Tuning a minibinder against threonine synthase

The target, threonine synthase from Gammaproteobacteria (possibly just one domain), is: MPQEKRNQLVISVPSGNFGDLTAGLLAKSLGLPVKRFIAATNANDTVPRFLSSGDWTPHKTVATLSNAMDVSQPNNWPRVEELFRRKSWQLNALGYGALSDEQTRAAVRELAAEGYISEPHAAIAWRVLRDQLQDGEYGLFLGTAHPAKFKESVEDILQQTLPLPAELAERADLPLLSDTLPAEFAALRTYLTGKAS

The starting 79-residue minibinder is: MRKSDRIAAIEIDEDDDDDKELAKATFGGKKITAKRKEDKIIINIKDEDEERRFVIPVDKLDSKAYIIALLLFAFVLLN

The binder's first strand pairs with target residues Gly139 to Gly143, its fifth strand runs beside target Leu177 to Asp179, and its helix lies against a greasy target surface including Leu32, Phe185 and Leu192. Every structure and outcome here is a computed prediction of that interface, with nothing measured. Each variant is compared with the reference, the best design so far. Mutated residues are the binder's, and the partners they touch are the target's.

What do E11W, R52S and V55E do together? Glu11 hydrogen-bonds to Tyr116 and contacts Thr144 and Ala145, Arg52 rests on Leu177, and Val55 has no steady partner. The variant scores below the starting design. No reliable binding arrangement emerges, so the cause stays open.

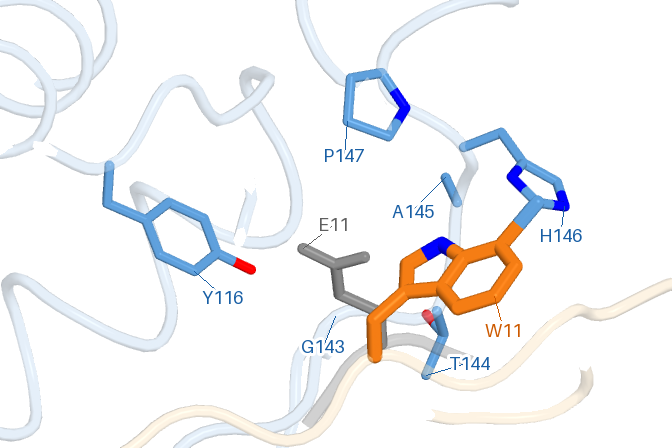
E11W near target Tyr116, Thr144 and Ala145, with the old side chain gray, the new one orange and target residues blue. In every panel, a dashed line is a polar contact in that particular model; the text goes by what most predictions agree on, which may be fewer bonds.

How about A9R, K64R and N79L? Ala9 lies against Tyr116 and Phe141, while Lys64 grazes Asp20 and Asn79 grazes Lys5. This set scores far above the start and becomes the reference. Arg9 keeps both aromatic partners, and the binder shifts, adding a backbone hydrogen bond from its Val55 to Asp179 and a salt bridge from its Asp13 to Lys149. The new seating may explain the gain, though no single mutation can be credited.

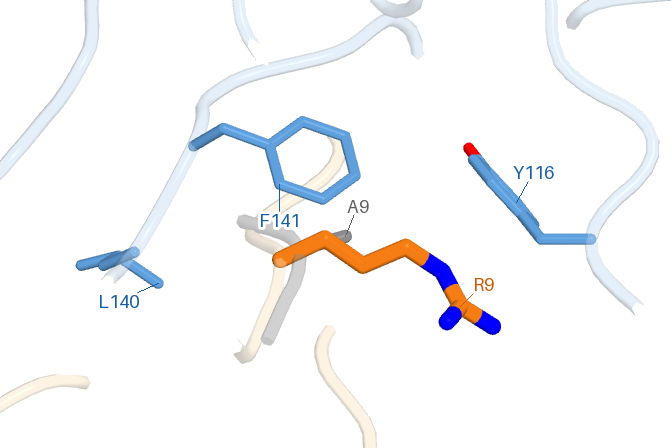
A9R beside target Tyr116 and Phe141.

What follows from K31Q, I68V, F73M and L79R? Ile68 contacts Ala23, and Phe73 nestles among Ala27, Leu30, Leu32, Phe185 and Arg189. Lys31 and Leu79 only brush the target. The result falls far below the reference, with no dependable placement of the binder. Losing the aromatic ring at 73 is one plausible cause.

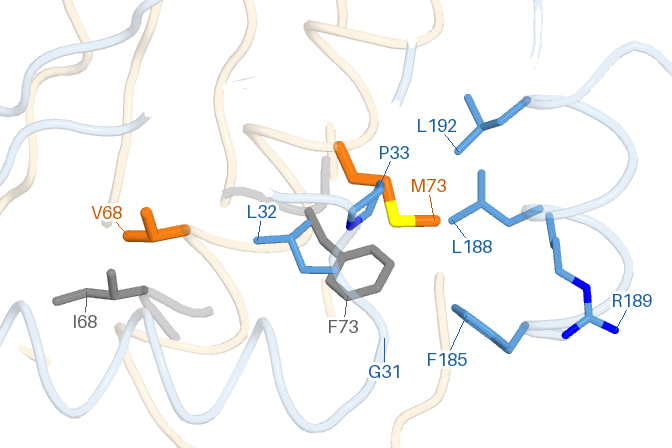
F73M and I68V, with target Leu32, Phe185 and Arg189.

What about L22Q with L79E? Leu22 just reaches Ala145, and Leu79 just reaches Met1. The pair scores far below the reference. The predicted placement is again uncertain, and such faint original contacts do not explain the drop.

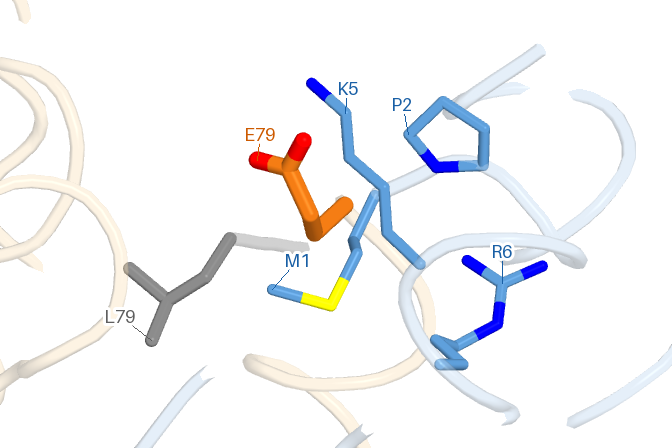
L79E near target Met1, Lys5 and Arg6, with the variant laid onto the earlier design's pose.

How do M1W and L72F fare? Met1 skims Tyr138, and Leu72 lightly touches Gly24, Leu32 and Leu142. They land far below the reference. Trp1 finds no steady partner, Phe72 presses on Ile11, Gly24 and Leu142, and binder Lys3 and Arg6 stop packing against Leu133. The larger ring may unsettle the fit.

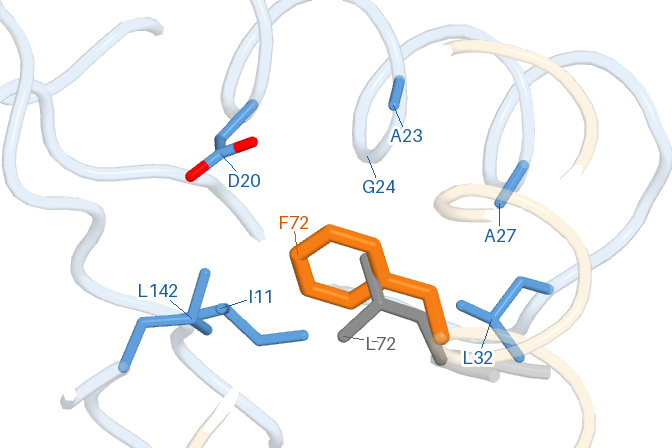
L72F among target Ile11, Gly24 and Leu142.

What happens with R6W, E11R, I12V and L70R? Arg6 lies along Leu133 and Tyr138 and hydrogen-bonds to the backbone of Gln134 and Glu137. Glu11 contacts Gly143 to Ala145, Ile12 pairs with Gly143, and Leu70 touches Phe185. This variant also scores far below the reference. Strand pairing survives, but Trp6 loses the bonds to Gln134 and Glu137, and Arg70 brings charge beside Phe185 and Leu188. Either could be costly.

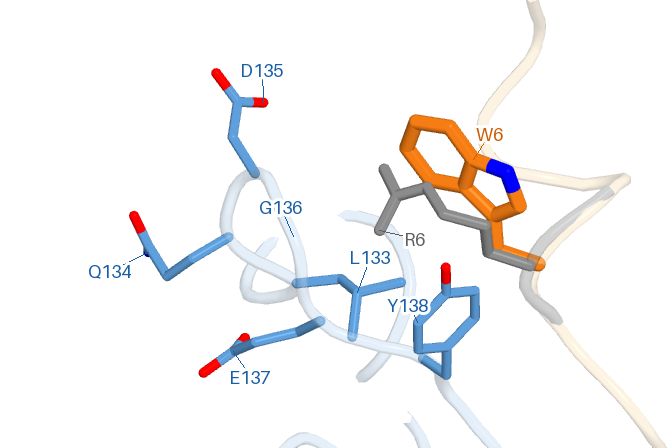
R6W beside the target loop from Leu133 to Tyr138.

Where do D13Y and A65R lead? Asp13 hydrogen-bonds to His146 and forms a salt bridge with Lys149, while Ala65 scarcely reaches Ala23. The pair scores above the reference and replaces it. Tyr13 gives up those polar bonds but rests on His146. Arg65 extends across Thr22 and Ala23 and hydrogen-bonds to Asn76, a reach that may outweigh the like charge of target Arg79 nearby.

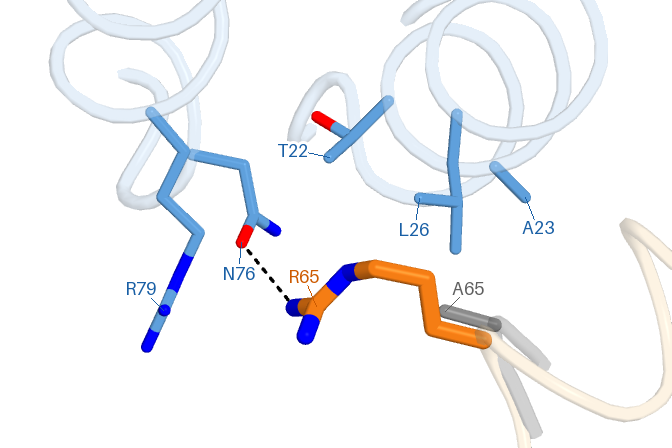
A65R with target Thr22, Ala23, Asn76 and Arg79.

What comes of R65H, Y66H and F73V? Arg65 has the contacts just described, Tyr66 touches Phe185 and bonds to the Ala183 backbone, and Phe73 spans the patch from Ala27 to Arg189. The score drops below the reference. Both histidines lack their predecessors' hydrogen bonds, and Val73 retains only Leu32 and Phe185. The smaller side chains probably leave this surface less well filled.

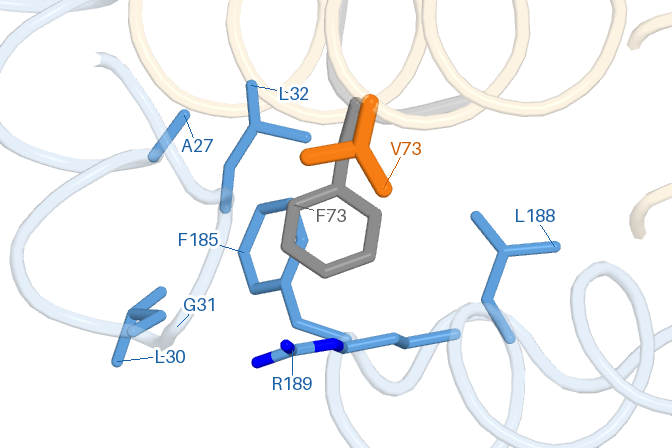
F73V among target Ala27, Leu32, Phe185 and Arg189.

And R6M with L77V? Arg6 holds the loop at Gln134 and Glu137, and Leu77 contacts the target's Arg6, Leu32, Arg189, Leu192 and Thr193. Together they score below the reference. Met6, like tryptophan earlier, loses the loop hydrogen bonds, which suggests that arginine's polar tip matters. Val77 also lets go of target Arg6, Leu32 and Arg189, so the cost may be shared.

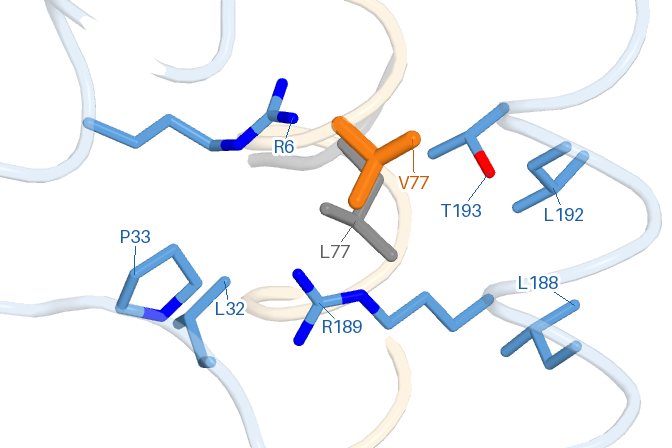
L77V near target Arg6, Leu32, Leu192 and Thr193.

What is the effect of A8I, I10M, G28Q and K35I? Ala8 and Ile10 pair with the target strand, Ile10 also contacting Leu140 and Leu142. Gly28 and Lys35 have no steady partners. The variant scores above the reference, and all four mutations carry forward. Ile8 adds contact with Leu140, Met10 keeps both leucines, Ile35 reaches Leu168, and Gln28 grazes Tyr138. Extra hydrophobic packing around an intact strand pairing is a likely reason.

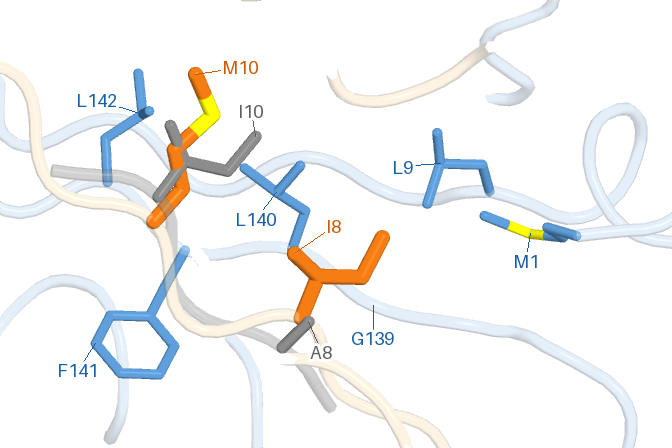
I10M and A8I along target Gly139 to Leu142.

How does the interface respond to I8N and F54R? Ile8 rests on Leu140, and Phe54 on Asp179 and Leu181. It scores far below the reference. Asn8 keeps the pairing and adds a hydrogen bond to Gly139 but loses Leu140, while Arg54 only skims Ser178 and Thr180. Polar groups seem poor substitutes for packing against these leucines.

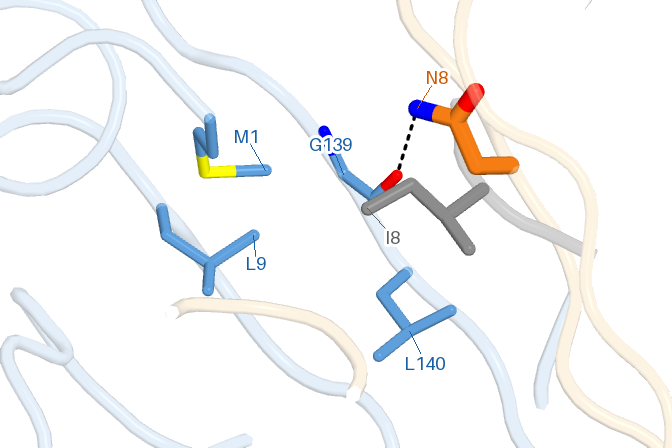
I8N beside target Gly139 and Leu140.

What do I7T, E11S and F27V bring? Ile7 sits among Leu129, Leu133, Gly139 and Phe141, Glu11 hydrogen-bonds to Tyr116, and Phe27 touches Tyr138. They come in below the reference. Thr7 keeps only Phe141, Ser11 loses the hydrogen bond, and Val27 has no steady contact. These side chains are probably too short to reach the old partners.

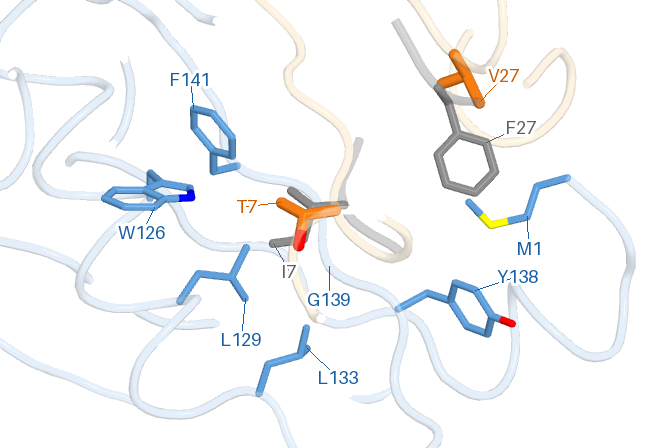
I7T and F27V near target Leu129, Leu133, Tyr138 and Phe141.

What changes with V55I and L78Y? Val55 makes backbone hydrogen bonds with Asp179 and Leu181, and Leu78 contacts Leu192. The variant scores about level with the reference, which stays. Ile55 keeps the same bonds, as expected of another branched, strand-friendly residue. Tyr78 only brushes Leu192, but binder Phe54 gains that contact, perhaps compensating.

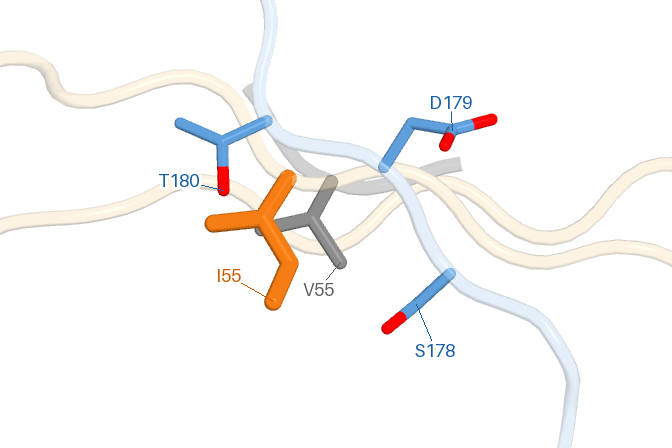
V55I alongside target Ser178, Asp179 and Thr180.

How do L70Y, L72N and F73E play out? Leu70 touches Phe185, Leu72 contacts Ile11, Leu32 and Leu140, and Phe73 fills the patch between Leu30 and Arg189. The trio scores far below the reference. Tyr70 gains contacts, including a hydrogen bond to the Pro182 backbone, and Glu73 forms a salt bridge with Arg189. But Asn72 is left grazing Leu140, and Glu73 loses Leu30, Gly31 and Leu188. The new polar bonds apparently cannot repay the lost hydrophobic packing.

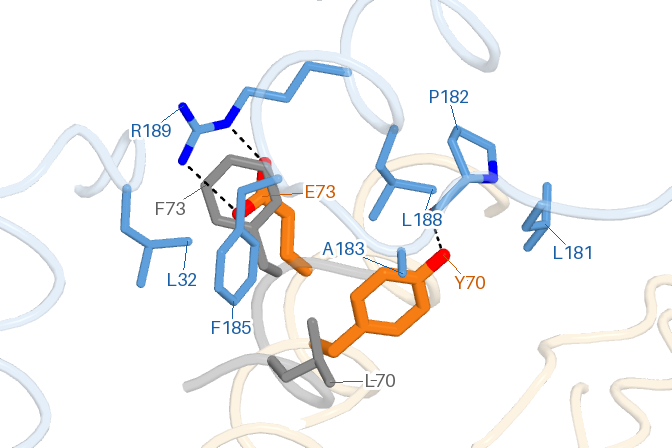
F73E and L70Y with target Pro182, Phe185 and Arg189.

What about M1P, D19S and Y66D? Met1 and Asp19 lightly touch Tyr138 and Leu168 respectively, while Tyr66 contacts Phe185 and bonds to Ala183. The score is essentially unchanged, and the reference stands. Pro1 and Ser19 remain peripheral, and Asp66 loses the hydrogen bond and merely skims Leu26 and Phe185. Tyr66 therefore seems dispensable, pointing to positions 65 or 73 for the earlier drop involving Y66H.

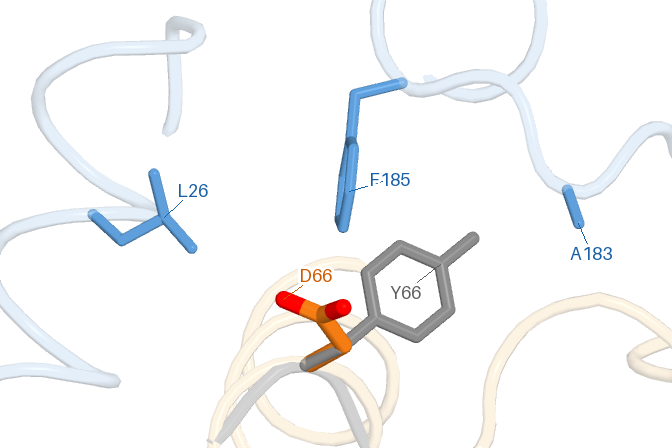
Y66D near target Leu26, Ala183 and Phe185.

The best design carries A8I, A9R, I10M, D13Y, G28Q, K35I, K64R, A65R and N79L. It scores far above the start, with a confidently predicted interface: MRKSDRIIRMEIYEDDDDDKELAKATFQGKKITAIRKEDKIIINIKDEDEERRFVIPVDKLDSRRYIIALLLFAFVLLL

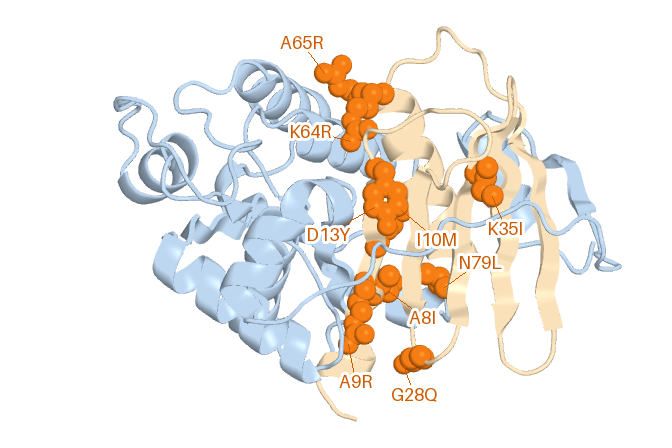
The final complex, with the target pale blue, the binder pale orange and side chains that differ from the start as orange spheres.

Since mutations came in groups, the lessons for single positions are inferences. The predictions favor a binder that pairs its backbone with both target strands, at Gly139 to Gly143 and Leu177 to Leu181. They favor hydrophobic side chains at binder positions 7, 8, 10 and 54, covering target Leu133, Leu140, Leu142 and Leu181. On the binder helix, they favor Leu72, Phe73 and Leu77 against the surface around target Leu32, Phe185 and Leu192.

Long polar side chains suit the margins: binder Arg6 at the Gln134 loop, Glu11 near Tyr116, Arg64 by Asp20, and Arg65 over Thr22 and Ala23. Binder positions 55, 66 and 78 appear to have some latitude. The predictions argue against shrinking the hydrophobic anchors, enlarging Leu72, or trading greasy contacts for polar ones, even when the trade adds a hydrogen bond or salt bridge.